Substitutions in a minibinder against a halobacterial SCP2 domain-containing protein

The binder covers a mostly helical surface of an SCP2 domain-containing protein from Halobacteria, where a hydrophobic patch lies beside a short strand and several polar side chains. All structures and binding changes here are computed by a model, not measured.

Target sequence: MTDGEPVRRIEASIDKSDEELEDELPSLLDDIEGQTEELAREHPAVFGRMVNRMEGMDVAAFVSANPDTADQFQTLLWTGMNVLVERTPEVKEEIDDDITVNFTANDCPMKGHLEVDEETETVAGGAGHVDDPTLEISGPADVLVGLVTGNVDPIQGFMQQRYEMDGPVQKGTRLAPIMNTLSSNVPS

Starting binder, 91 residues: SLRELRRRRKRKEVLQQFAFALYYLVVKGKDEDDLLDLLEEFKEDYPEFADDAEEVADEFIERFPGYIGRKLDDESWAELGEEFLEFYEAV

The predicted pose of the binder on its target:
């Protein structure tokens, strides 16, 4: 049985003002540290609302202000995505190539990566860069987070110049259906 | 029929991916020869849509000739993106 205190803490915090939440964010993230995977699996709607709430804050600011907060936010983001992949078996039908992406924020120190592996039919992401990426994606931190959460459409976002992408065009076009399938299955 | 609906979605998705790839190359400063190389590669991958892809490429080149083969400034990039979104959705 999951301890209910983290869920209650999250629910109380996401209803607060931006100023109040910014002040308590390090404490909130410390309270749920070590429980992010359990929260994502057992309380996906609450977990998703917390990530969306933080996405709507000034991401570049809170990442720049506190490295521990930045690390904990990335853990939330990538844990949420990796759990979503596990729960979206139809994404395997979209995997027809190997794709490795490095993400670089241009307004704060945030870096991430995503790996699509055709042989194992897996998608996984994490903090930091990997060697020899196929694609490099850069932009404001909130846009990059939105690409991962599904709140930024990758095609329209690129057309609107919200982010930049470098690499073989065919890899980019094969990534989009994978991300669309994942974002269509986000619990609310 | 359900099979025909799925075929129409696949056609639209694949041709939209192709249209986006054309747009991507133009944003990266590539020229018409690069666009035509992409078209030939697409036709090898999707021979069932080869005629459709050729039409998409022809319409793209006809509609956006002032952007192809050039380094775009920010304003030209914004103009291209707005015009391309309409093209992309109509594919």

The target's patch comprises Ile155, Phe158, Met159, Met165 and Val169. The binder meets it mainly with Phe20, Tyr23 and Tyr24 from helix 1 and Phe84, Leu85 and Tyr88 from helix 4, while helix 2 reaches target Gln170 and Arg174. Each step alters the template, meaning the best design so far. Residues numbered above 91 are always the target's.

Step 1. With A21L and V27L in helix 1, predicted binding deteriorates relative to the template. Leu21 reaches beyond target Val169 to Gln170 and Thr173, but Leu27 only grazes Phe158, where valine packed. Binder Tyr24 also loses its hydrogen bonds to the target backbone, suggesting that added bulk shifts the helix. Neither substitution is kept.

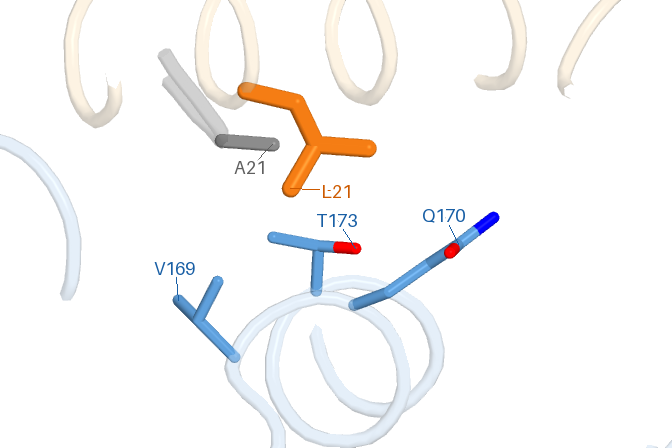
A21L beside target Val169, Gln170 and Thr173, with the old side chain gray, the new one orange and target residues blue. The close-ups each come from a single predicted structure, whose polar contacts are dashed; the text goes by what most predictions agree on, which may be fewer bonds.

Step 2. The E41D and E89D substitutions are roughly neutral for predicted affinity. In helix 2, the shorter Asp41 gives up the hydrogen bond to target Gln170, while position 89 in helix 4 has little contact to lose. That bond appears dispensable, and the template stands.

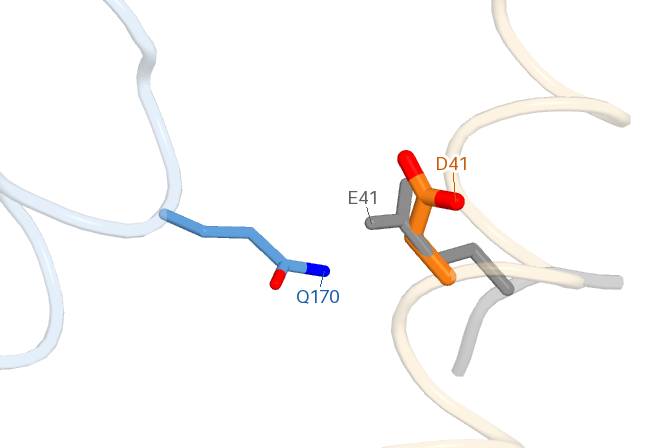
E41D beside target Gln170.

Step 3. Predicted binding after F20V and D74H is far worse than that of the template. The binder can no longer be placed reliably. Valine probably cannot replace the Phe20 ring against target Ile155 and Phe158, although His74 in helix 4 may share the blame. Both are dropped.

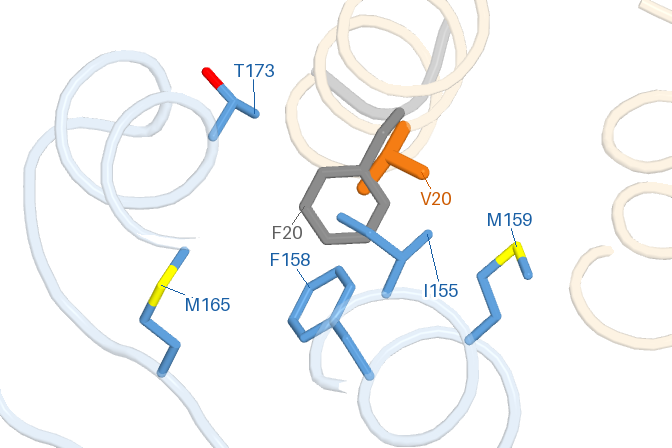
F20V with target Ile155, Phe158, Met159 and Thr173.

Step 4. With D74R alone, predicted binding improves on the template. Asp74 only brushes target Gln161, whereas Arg74 hydrogen-bonds to it through its own backbone. Binder Gln17 and Phe20 also gain packing on target Pro177 and Thr173, respectively. A positive charge may suit the nearby target Glu164 better than a negative one. Arg74 is carried forward.

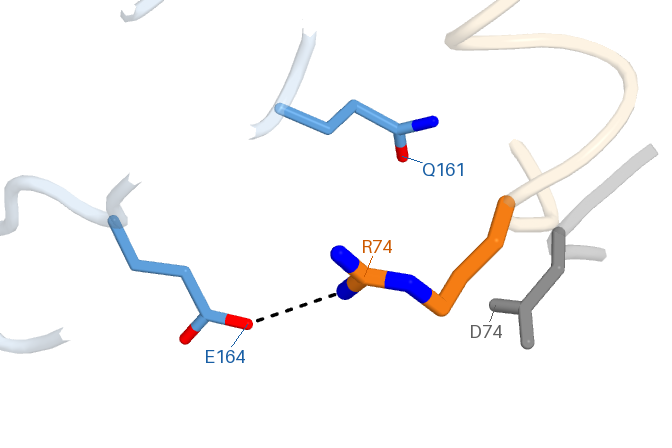
D74R near target Gln161 and Glu164.

Step 5. The F20G and F84M substitutions sharply reduce predicted affinity and are discarded. Met84 still rests on target Met159, but Gly20 surrenders the ring's packing against Ile155, Phe158 and Thr173. New helix 4 contacts with target Gln156 and Gln160 do not compensate. Glycine, which leaves a gap and destabilizes helices, is the likelier cause.

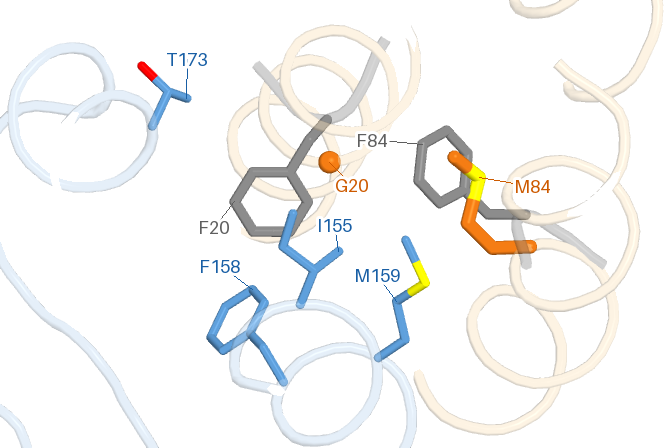
F20G and F84M with target Ile155, Phe158, Met159 and Thr173.

Step 6. Modelled binding after F20W and Y23Q is far worse than that of the template, which stays. Trp20 keeps the old contacts and adds target Met159 and Ala176, while Gln23 loses Phe158. The indole may crowd the patch, or the missing ring at 23 may be costly; the pair does not separate these effects.

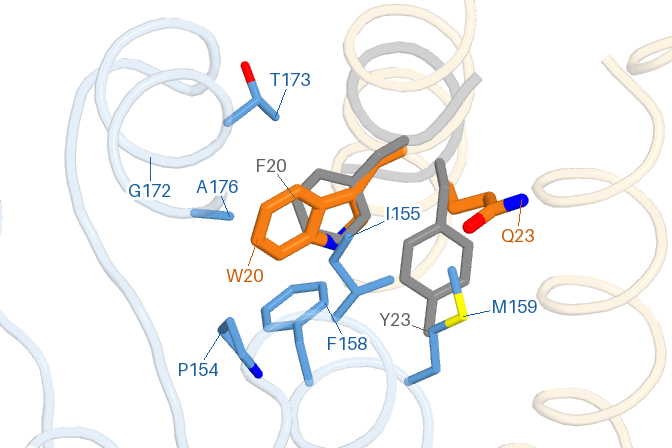
F20W and Y23Q with target Ile155, Phe158, Met159, Thr173 and Ala176.

Step 7. With K28M in helix 1, predicted binding deteriorates severely, and no dependable complex emerges. Lys28 forms a salt bridge with target Asp166 and a hydrogen bond to the Met165 backbone. Methionine has similar reach but can supply neither, which probably explains the loss. Lysine stays.

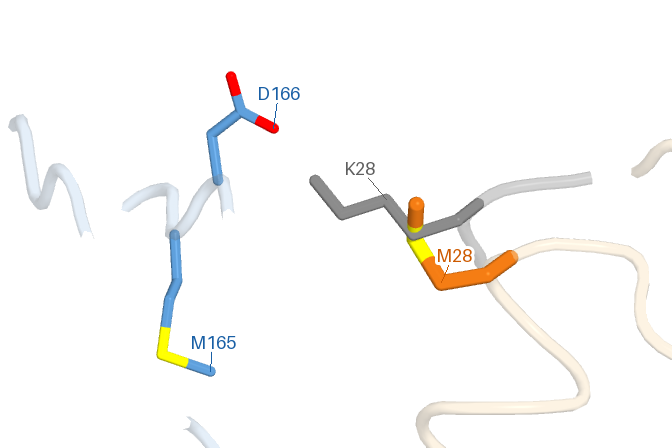
K28M beside target Met165 and Asp166.

Step 8. The R74M substitution greatly reduces computed affinity. The backbone hydrogen bond to target Gln161 disappears, as does the packing of binder Phe20 on Thr173. Methionine has the same backbone, so arginine's side chain may help position it, though these contacts hardly explain so large a drop. Arg74 remains.

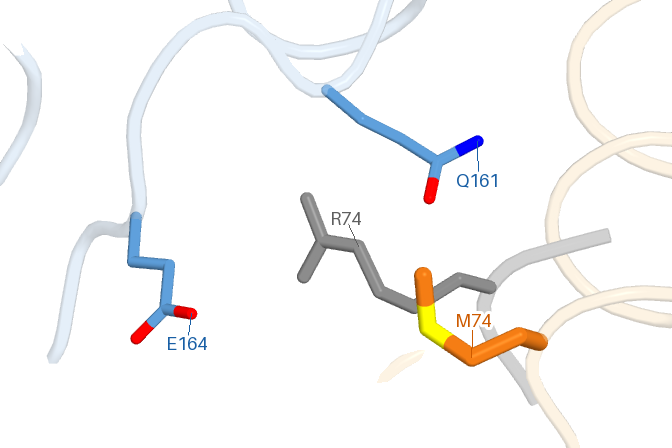
R74M near target Gln161 and Glu164.

Step 9. Binding after A21F is predicted to be far worse than that of the template. Ala21 lightly touches target Val169 and Thr173, and with phenylalanine the binder's placement becomes uncertain. Together with the leucine in step 1, this suggests little spare room, and alanine is retained.

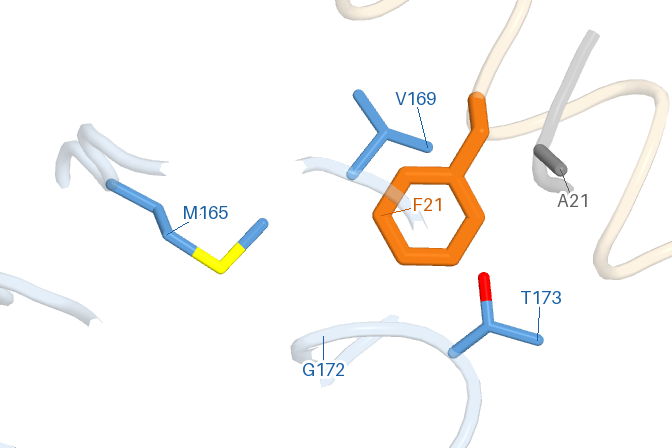
A21F with target Met165, Val169, Gly172 and Thr173.

Step 10. With Y23F, modelled binding improves relative to the template. The ring still lies against target Phe158 and Met159, and binder Trp77 gains a hydrogen bond to the Phe158 backbone. Removing the hydroxyl may let the ring and Trp77 settle better around these nonpolar residues. Phe23 joins the template.

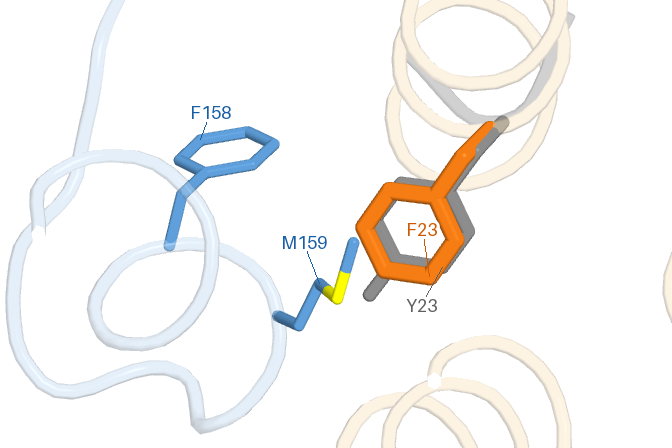
Y23F beside target Phe158 and Met159.

Step 11. The Q17H and F23L substitutions, both in helix 1, strongly reduce predicted affinity. His17 adds packing on target Thr173 and Ala176 and a hydrogen bond to Asn180. However, Leu23 loses Phe158, and binder Phe20, Trp77 and Tyr88 also shed contacts. As in step 6, the lost ring is a plausible but unisolated cause. Neither is kept.

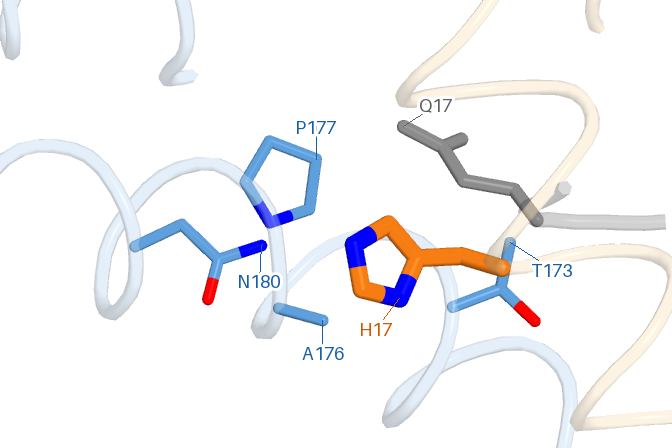
Q17H with target Thr173, Ala176, Pro177 and Asn180.

Step 12. Expected binding after E32L is on par with that of the template. Neither side chain at this helix 2 position makes lasting contact with the target, which fits the outcome. Binder Phe20 picks up target Met165 without evident benefit, and Glu32 stays.

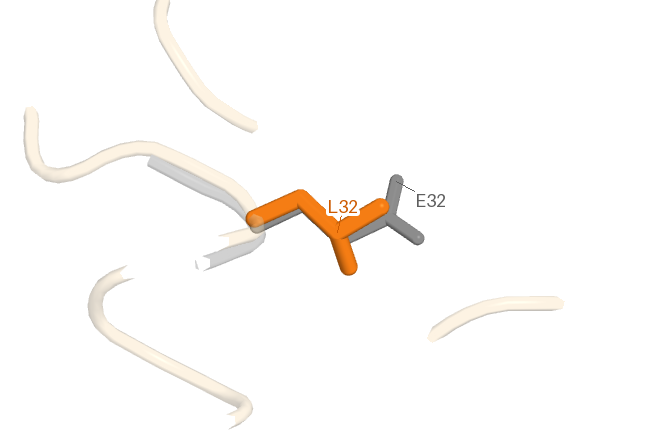
E32L, with no target residue close enough to be drawn.

Step 13. With G81A and L85Q in helix 4, predicted binding improves. Ala81 packs against target Met159, which glycine only skims, and may also steady the helix. Gln85 keeps contact with Met159 and trades packing on Gln156 for a hydrogen bond. Binder Trp77 loses its bond to Phe158 and Tyr88 leaves Met159, apparently at tolerable cost. Either substitution could drive the gain, and both are carried forward.

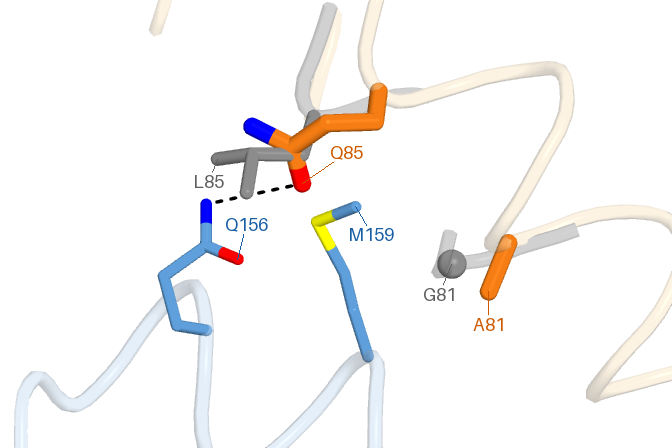
L85Q and G81A beside target Gln156 and Met159.

Step 14. The F23P and L38M substitutions cut predicted affinity steeply and are dropped. Met38 in helix 2 stays as marginal to the interface as leucine. Pro23 loses target Phe158, and binder Arg74 and Gln85 lose their hydrogen bonds to the target. Proline probably distorts helix 1 as well as removing the ring.

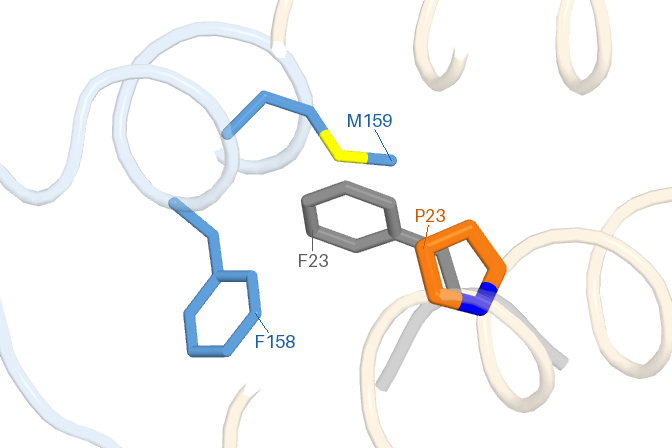
F23P beside target Phe158 and Met159.

Step 15. Computed binding after W77R in helix 4 is about level with that of the template. Arg77 keeps contact with target Gln161 but exchanges packing on Phe158 and a hydrogen bond to the Met159 backbone for a salt bridge with Glu164. The trade seems even, and Trp77 stays.

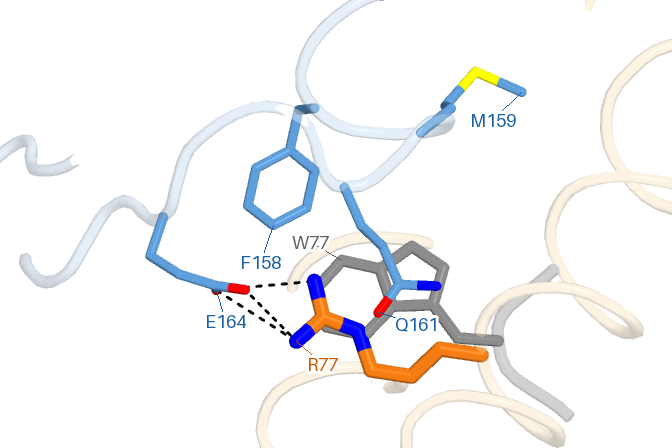
W77R with target Phe158, Met159, Gln161 and Glu164.

Step 16. With F23Y and W77R together, predicted binding is essentially unchanged, and the template stands. Tyr23 covers target Phe158 and Met159 as phenylalanine does, Arg77 again pairs with Glu164, and binder Phe20 loses Thr173. The hydroxyl has no clear cost here, so the advantage in step 10 may depend on neighbors such as Trp77.

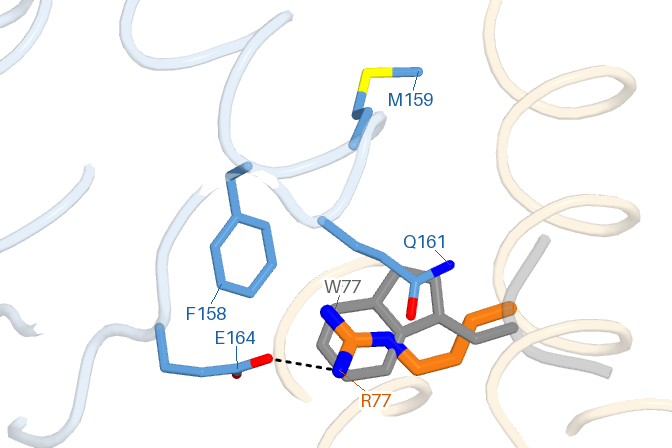
W77R in the paired substitution, with target Phe158, Met159, Gln161 and Glu164.

The best design is the template from step 13, carrying Y23F, D74R, G81A and L85Q. It is predicted to bind far better than the starting design, and its interface is modelled with confidence.

Final sequence: SLRELRRRRKRKEVLQQFAFALFYLVVKGKDEDDLLDLLEEFKEDYPEFADDAEEVADEFIERFPGYIGRKLDRESWAELAEEFQEFYEAV

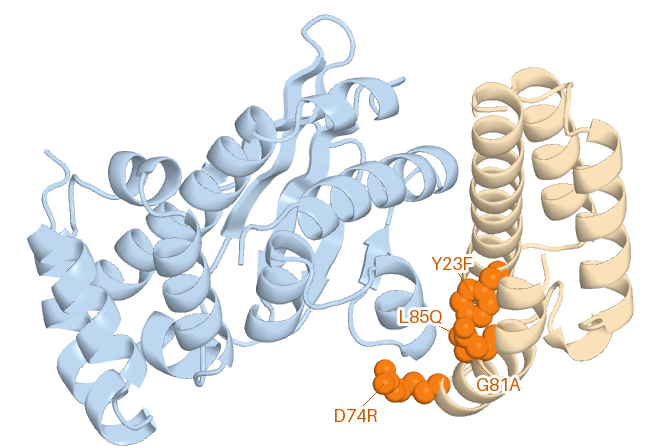
The final complex, with the target pale blue, the binder pale orange and side chains that differ from the start as orange spheres.

The predictions favor an aromatic face on binder helix 1: Phe20 against target Ile155, Phe158 and Thr173, and a ring at 23, preferably phenylalanine, across Phe158 and Met159. Binder Tyr24, never substituted, both packs on the patch and hydrogen-bonds to the backbone of Met165 and Gly167. Beside these, the model prefers a small residue at 21 and lysine at 28, facing target Asp166.

On binder helix 4, the predictions favor arginine at 74 near target Gln161, and Ala81 with Gln85 around Met159 and Gln156. Position 77 accepts tryptophan or arginine, and positions 32, 41 and 89 tolerate the substitutions tried. The predictions argue against bulk at 21 and against removing the positive charge at 28 or 74. On the evidence of paired substitutions, they also argue against resizing Phe20 or giving up the aromatic ring at 23.